Side-chain changes in a minibinder against a transposase helix-turn-helix protein

The starting design is a helical minibinder of 94 residues, which lays its first helix against a transposase helix-turn-helix domain-containing protein from Nostocales. All structures and binding outcomes described here come from computation rather than experiment.

Target sequence: MTSPLARIESHPHEAKRLIGINYDQFLALVVLAEQRHIEKQAELEKNKVRVIAKGGGRKPEISPKEGICLCLVYLRQKPIFEILGLLFDISKTKANDAFNYWVDILREILPASQIEEVESDSQKYQELQRMLSEYELIIDSAEQAIPRP

Starting binder sequence: SEEIRKLASQAFLYQLIYNAYAGSGGDLDEEDEREARRAKRSVVRAARRLARAIARENPGASPRRLRRAVRRIRRARNPEEMDMSLLVLVFLRN

Modelled complex:
């Protein structure tokens, strides 16, 4: 089954049109998001009496990479969550949960919002799209200096 | 069914691609228009297959209404006119 993530991986030149940032910027954003995700999971384990994922039947529904892609597709075209779930081969409920989780991580790792109080989901999404534009500009200016293996 | 789910996913993926090329705000070059047309043909093909699969598996489904829905998709001139709502509704019910 072909997903939006599989599409941009095979057609990276389409990434900016499909998800609003180019493919290299998407990969860089995923690295930041994954790091924050790990930190957040560690914080949750320290604040709980029991660790549900240890020894449990926890099965990752989608990866951080898929979760970020899911968010960006939603922000770009706003398909209903039933369709978003279909595209990523998960339920409507899991698509909604994934969006809410990963959109919060994006707000935490992108440049600070100029709007501290968000009155509606529409304002939240518009602000996030502006933050992604700022992120794109920052990454473009820094790409020459990024040392990676 | 698995076939209906797969065909629906294909139709909506190609709709995303169509929207990405056709919805860029009026400054479409020739390549963008060509890619939009290719994506639209893929939407129509997947939607037609989906409608046929739904009709085979659901005796209460109207093949005539489903064919009409596909024709409306084919006639859409821009993303705002592309009405996938009947296919969404049928998919959600089954």
């Amino acid at each position: 089954m072909t997903s939006p993530l599989a599409r941009i991986e095979s057609h990276p030149h389409e990434a900016k049109r499909l998800i609003g940032i180019n493919y290299d910027q998407f990969l860089a954003l995923v690295v930041l998001a994954e790091q924050r995700h790990i930190e957040k999971q560690a914080e949750l384990e320290k604040n709980k009496v029991r660790v549900i994922a240890k020894g449990g039947g926890r099965k990752p529904e989608i990866s951080p990479k898929e979760g970020i892609c899911l968010c960006l597709v939603y922000l770009r075209q706003k398909p209903i969550f039933e369709i978003l779930g279909l595209l990523f081969d998960i339920s409507k409920t899991k698509a909604n949960d994934a969006f809410n989780y990963w959109v919060d991580i994006l707000r935490e790792i992108l440049p600070a919002s100029q709007i501290e109080e968000v009155e509606s989901d529409s304002q939240k999404y518009q602000e996030l799209q502006r933050m992604l534009s700022e992120y794109e500009l920052i990454i473009d200016s820094a790409e020459q200096a990024i040392p990676r293996p | 069914s698995e076939e209906i789910r797969k065909l629906a996913s294909q139709a909506f993926l190609y709709q995303l691609i169509y929207n990405a090329y056709a919805g860029s705000g009026g400054d479409l070059d020739e390549e963008d228009e060509r890619e939009a047309r290719r994506a639209k043909r893929s939407v129509v093909r997947a939607a037609r297959r989906l409608a046929r699969a739904i009709a085979r598996e659901n005796p209460g489904a109207s093949p005539r209404r489903l064919r009409r829905a596909v024709r409306r998709i084919r006639r859409a001139r821009n993303p705002e006119e592309m009405d996938m709502s009947l296919l969404v509704l049928v998919f959600l019910r089954n």

Along the binder's helix 1, Arg5 forms a salt bridge with target Asp89, Phe12 rests on target Ile83 and Leu86, and Leu13 covers target Thr2 and Pro4. Farther along, Leu16 and Asn19 meet target Gln77, Ala20 lies against target Arg17 and Leu18, and Tyr21 hydrogen-bonds to target Glu14. Helices 2 and 4 add flanking contacts. Each variant is built on, and compared with, the best binder so far, called the parent sequence.

Against the parent sequence, L16E/D32M/L92E is predicted to give a much poorer binder. No reliable placement on the target emerges. Binder Leu16 lay against target Gln77 and Leu87, Asp32 paired with target Arg17, and Leu92 touched target Glu82. Burying a charge, losing a salt bridge and bringing two acids together could each contribute.

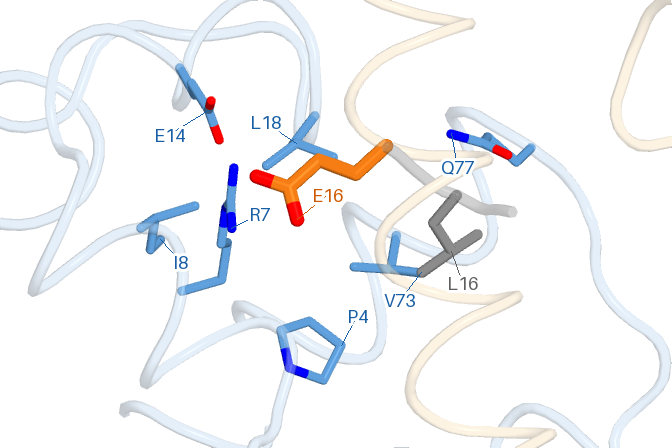
L16E is overlaid on the parent pose near target Leu18, Val73 and Gln77, with the old side chain gray, the new one orange and target residues blue. These views use one predicted model apiece and draw its polar contacts as dashes; the text follows the consensus of the predictions, so the two can differ.

With A8V/Y14E/S42K/A69R in place, modelled binding is far weaker. Binder Val8 makes fuller contact with target Leu86 than alanine did, but Glu14 loses the tyrosine's light touch on target Arg7. Binder Lys42 brings a positive charge near that same arginine, while position 69 stays off the interface. Repulsion may play a part, although these small differences do not clearly explain so large a loss.

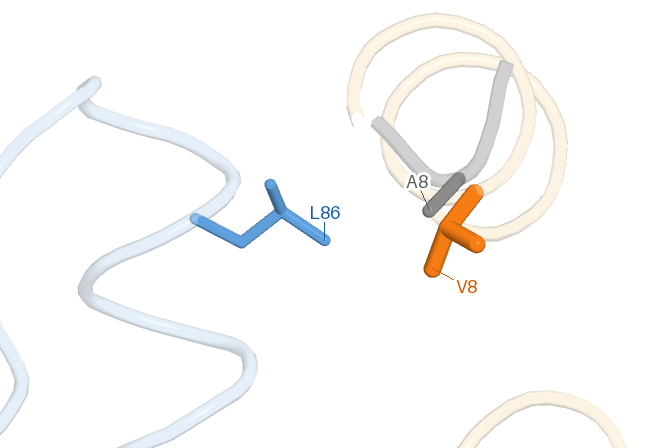
A8V is shown beside target Leu86.

Were the binder to take on K6S/L16A/A20L, the expected result would be a large loss of binding. The binder settles in a different pose, and position 6 no longer grazes target Met1. Binder Ala16 touches target Leu18 instead of Gln77 and Leu87, and binder Leu20 keeps only target Arg17. Removing bulk at one turn and adding it at the next plausibly spoils the fit of the helix.

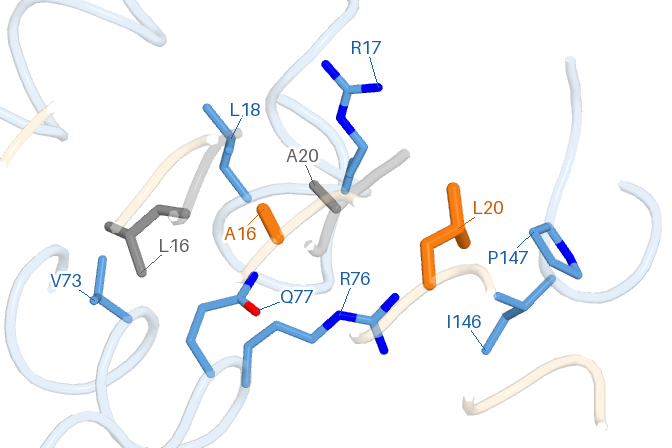
L16A and A20L are shown with target Arg17, Leu18, Val73 and Gln77.

The changes F12L/I17Y/L92K render the binder much less sticky in the prediction. Binder Leu12 retains target Ile83 and Leu86 and adds Leu87. Binder Tyr17 retains target Arg7, reaches Leu18 and hydrogen-bonds to Glu14, while binder Lys92 stays against target Glu82. However, binder Ser9, Asn19 and Ala20 each lose some packing, so the local gains may come at the expense of how the whole helix sits.

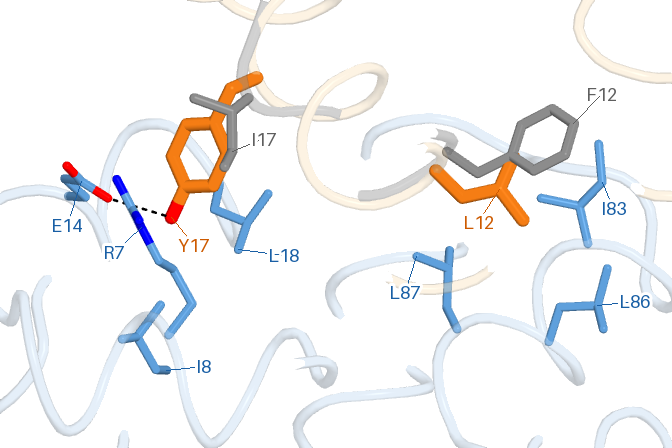
I17Y and F12L are shown with target Arg7, Glu14, Leu18, Ile83, Leu86 and Leu87.

The variant A8E/F12L/L13E/A20E is predicted to bind far more loosely, and its position on the target is uncertain. In the parent, all four positions touch nonpolar target groups, including Pro4, Leu18 and Leu86, though binder Ala8 does so only lightly. Glutamates on this face would probably have to shed water with little compensation.

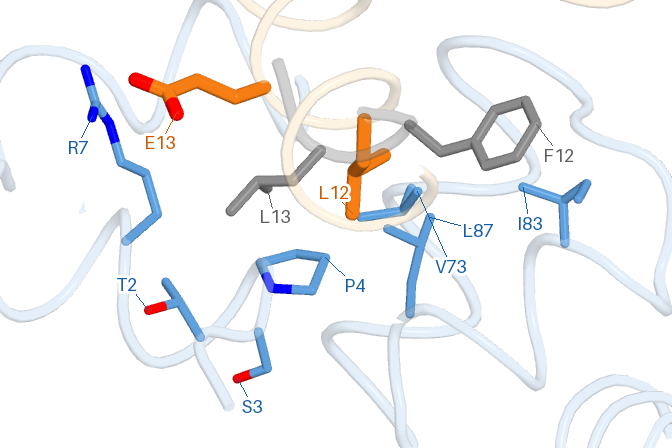
L13E and F12L are overlaid on the parent pose near target Thr2, Pro4, Ile83 and Leu87.

Computed binding under R5N/L16Q/N19S/Y21R is severely impaired, with no trustworthy pose. The changes remove the side chains that paired with target Asp89, lay against Gln77 and hydrogen-bonded to Glu14. Binder Arg21 would also sit near the like charge of target Arg17. Any of these could matter.

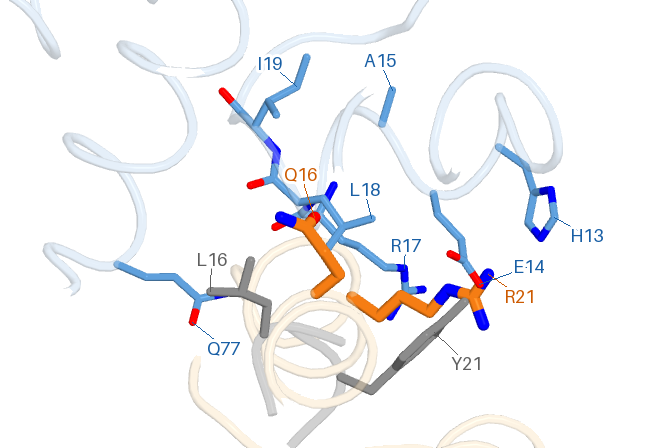
L16Q and Y21R are overlaid on the parent pose near target Glu14, Arg17, Leu18 and Gln77.

Relative to the parent sequence, Y14H/N19D/A20L/L92A is predicted to leave a much poorer binder. No convincing complex forms. Binder Tyr14 only brushed target Arg7, but Asn19 hydrogen-bonded to target Gln77 and Leu92 leaned on target Glu82. Besides disturbing these contacts, the variant may crowd target Arg17 and Leu18 with the larger residue at position 20.

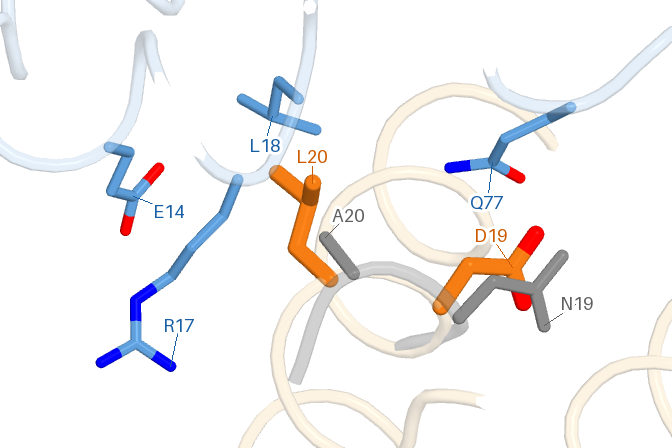
A20L and N19D are overlaid on the parent pose near target Glu14, Arg17, Leu18 and Gln77.

With A20M/F91W/L92A, predicted binding is much weaker. The binder adopts another pose, in which position 20 leaves target Arg17 and Leu18 for Gly20, Leu72, Leu75 and Arg76. Binder position 91 trades target Leu86 for Ile115, and position 92 loses target Glu82. The relocation suggests that the original site accommodates this combination poorly.

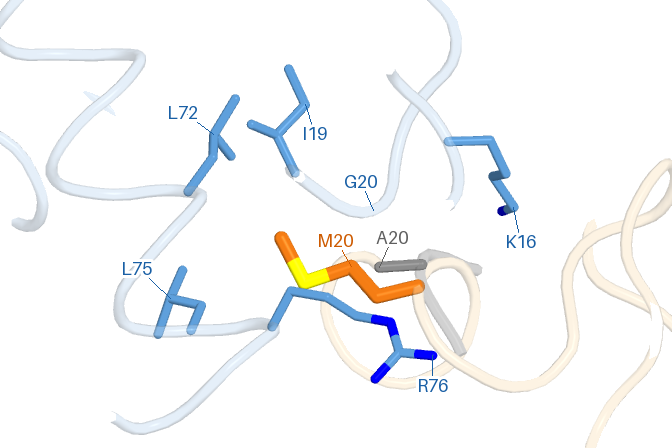
A20M is shown near target Gly20, Leu72, Leu75 and Arg76, with the parent overlaid on the variant's pose.

Introducing L13F/L16E/A20L would be expected to cost a great deal of binding. The model cannot place this variant with confidence. Binder Leu13 covered target Thr2 and Pro4, and how phenylalanine fares there cannot be read from this result. The other changes repeat two suspected liabilities, a charge at position 16 and bulk at position 20.

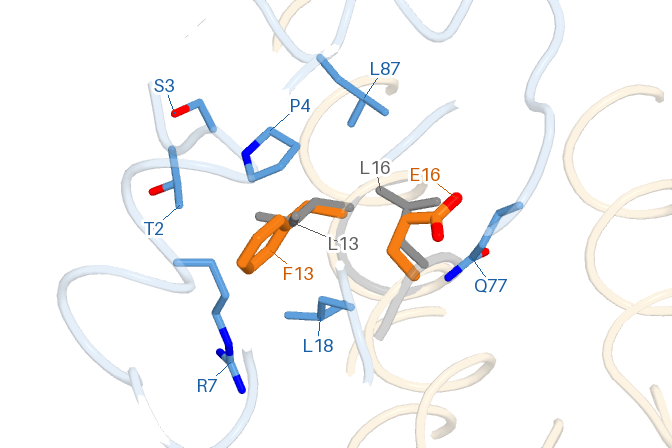
L13F and L16E are overlaid on the parent pose near target Thr2, Pro4, Gln77 and Leu87.

The changes K6R/L28R/D83A/F91H make the modelled binder stickier toward the target. Where binder Phe91 rested on target Leu86, His91 hydrogen-bonds to target Glu82. Binder Ala83 grazes target Ile83, whereas Arg6 and Arg28 make no lasting contact. On helix 1, Phe12, Leu13 and Leu16 gain packing while Arg5, Ser9 and Ala20 lose some. A polar partner for target Glu82 is a plausible benefit, but no variant isolates it. All four changes pass into the parent sequence.

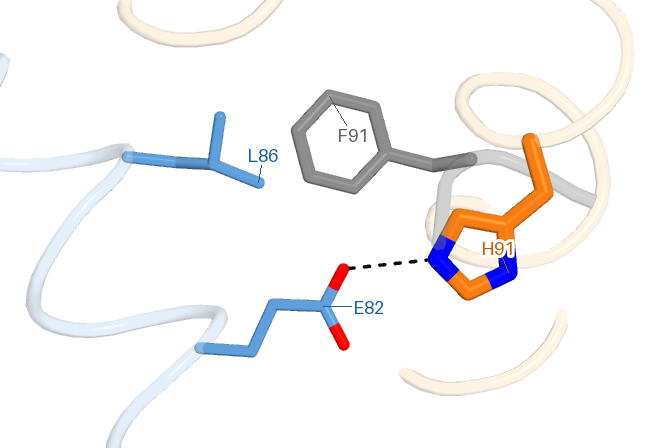
F91H is shown with target Glu82 and Leu86.

The variant S9N/F12L/L13F/A83R is predicted to bind more loosely than this new parent. Binder Asn9 keeps the serine's hydrogen bond to the backbone of target Leu86 and adds others to target Thr2 and Leu87. Binder Phe13 covers the same residues as leucine did, and Arg83 loses the light contact with target Ile83. Binder Leu12 gives up target Leu87, and Leu16 loses contacts with target Val73, Gln77 and Leu87. These central losses may outweigh the new hydrogen bonds.

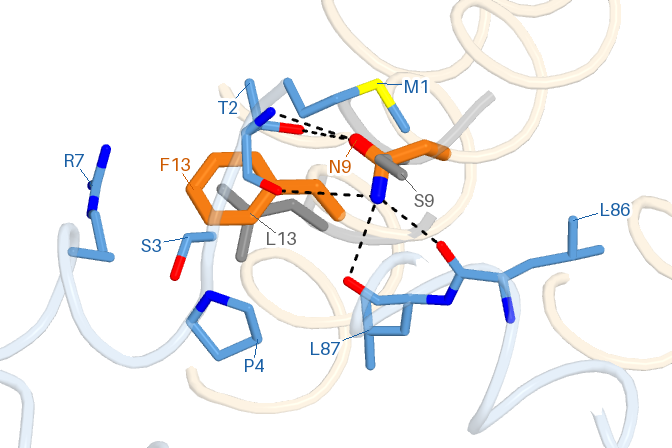
L13F and S9N are shown with target Thr2, Pro4, Arg7, Leu86 and Leu87.

Predicted binding under R6E/A20I/D32E/L87D is greatly impaired. The pose changes, with binder positions 20 and 32 abandoning target Arg17 for the region of Arg107. Binder Leu87 lay on target Glu82 and Ile83, whereas Asp87 pairs with target Lys16 and Arg76. Position 6 remains out of contact. Crowding at position 20 and repulsion from target Glu82 may both disfavor the parent pose.

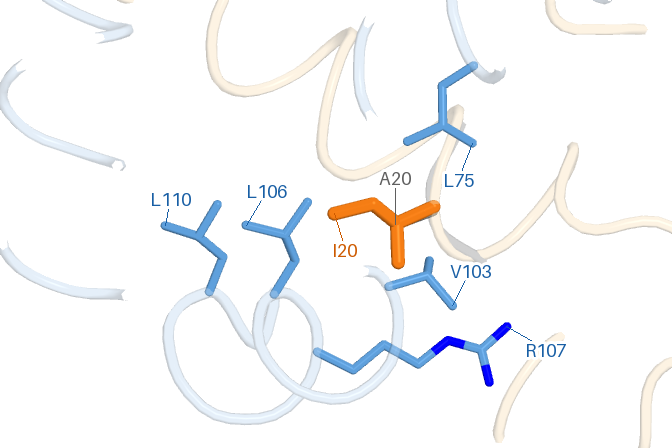
A20I is shown near target Leu106 and Arg107, with the parent overlaid on the variant's pose.

Against the parent sequence, S9G/L16F/K40R is predicted to give a better binder. Binder Phe16 keeps the leucine's contacts with target Leu18, Val73 and Gln77, including the backbone hydrogen bond, but not those with Pro4 and Leu87. Binder Gly9 gives up the serine's hydrogen bond, and position 40 remains off the interface. Nearby, binder Ala20 gains a backbone hydrogen bond to target Arg17, and Tyr21 a hydrogen bond to target Glu14. The aromatic ring may fill its site better, or glycine may let the helix settle. All three changes are carried forward.

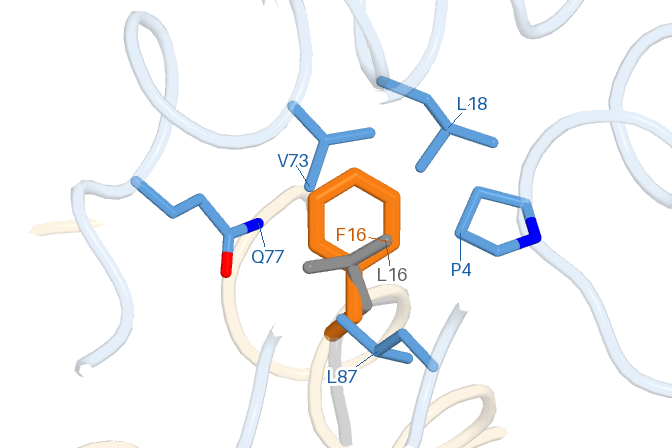
L16F is shown with target Pro4, Leu18, Val73, Gln77 and Leu87.

With F16M/N19I/E35A in place, computed binding is weaker. The pose shifts, and none of the new residues holds a steady contact. Binder Phe16 and Asn19 both engaged target Gln77, and isoleucine cannot hydrogen-bond through its side chain. Any relief from removing binder Glu35, which sat near the like charge of target Glu14, is apparently too small to compensate.

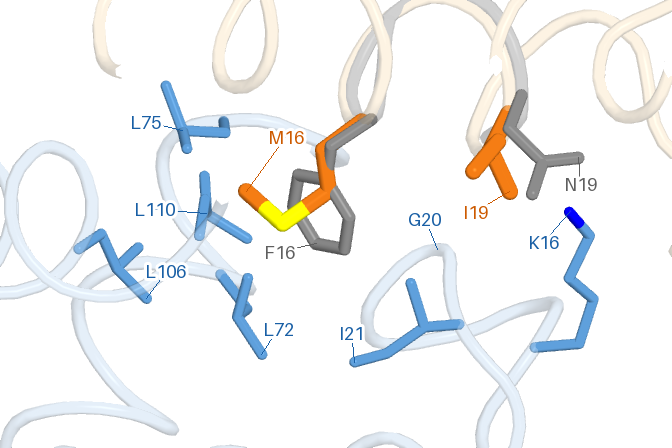
F16M and N19I are shown with target Gly20, Leu72, Leu75 and Leu106, with the parent overlaid on the variant's pose.

Were the binder to acquire L13N/Y21D/L87V, the predicted result would be a large loss of binding. No dependable pose is found. Binder Leu13 covered target Thr2, Ser3 and Pro4, Tyr21 spanned target Glu14 and Arg17, and Leu87 touched target Glu82. All three replacements offer less nonpolar surface, and the aspartate may also repel target Glu14.

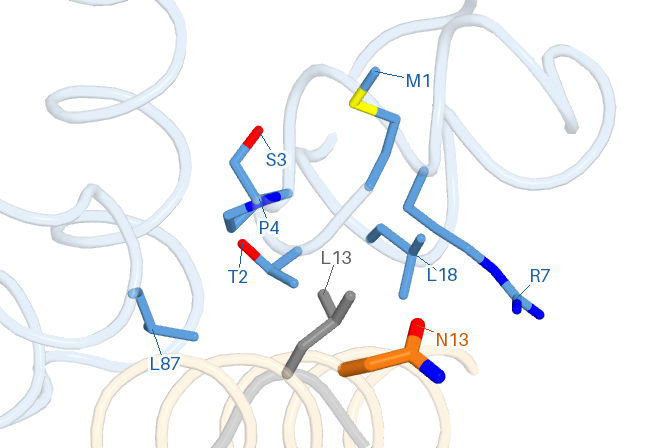
L13N is overlaid on the parent pose near target Thr2, Ser3 and Pro4.

The best design overall carries K6R/S9G/L16F/L28R/K40R/D83A/F91H. It is predicted to bind far better than the starting design, through a confidently modelled interface.

Final binder sequence: SEEIRRLAGQAFLYQFIYNAYAGSGGDRDEEDEREARRARRSVVRAARRLARAIARENPGASPRRLRRAVRRIRRARNPEEMAMSLLVLVHLRN

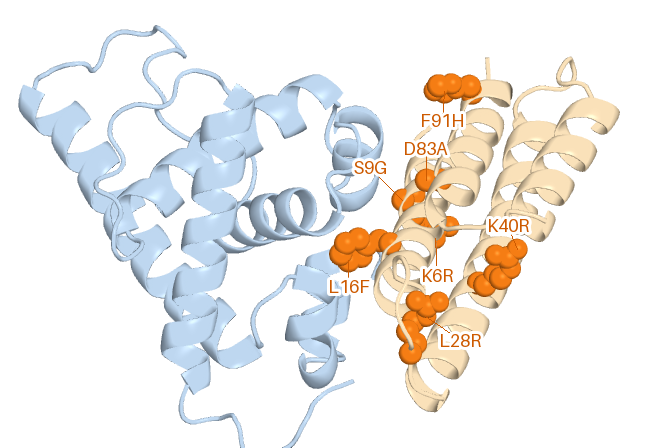
The final complex is shown with the target pale blue, the binder pale orange and the side chains that differ from the start as orange spheres.

For this target, the predictions favor a helix with a nonpolar center. Binder Phe12 lies on target Ile83, Leu86 and Leu87, binder Leu13 on the target's N-terminal residues, and binder Phe16 among target Leu18, Val73 and Gln77. Position 20 appears to need a small residue, since every variant replacing its alanine fares much worse, though always alongside other changes.

Around that center, the favored design supplies polar partners: Arg5 for target Asp89, Asn19 for target Gln77, Tyr21 for target Glu14, Asp32 for target Arg17, and His91 for target Glu82, which binder Leu87 also touches. The predictions argue against charged or polar side chains at binder positions 13 and 16, bulk at position 20, new acids beside target Glu82, and extra contacts gained at the cost of unseating helix 1.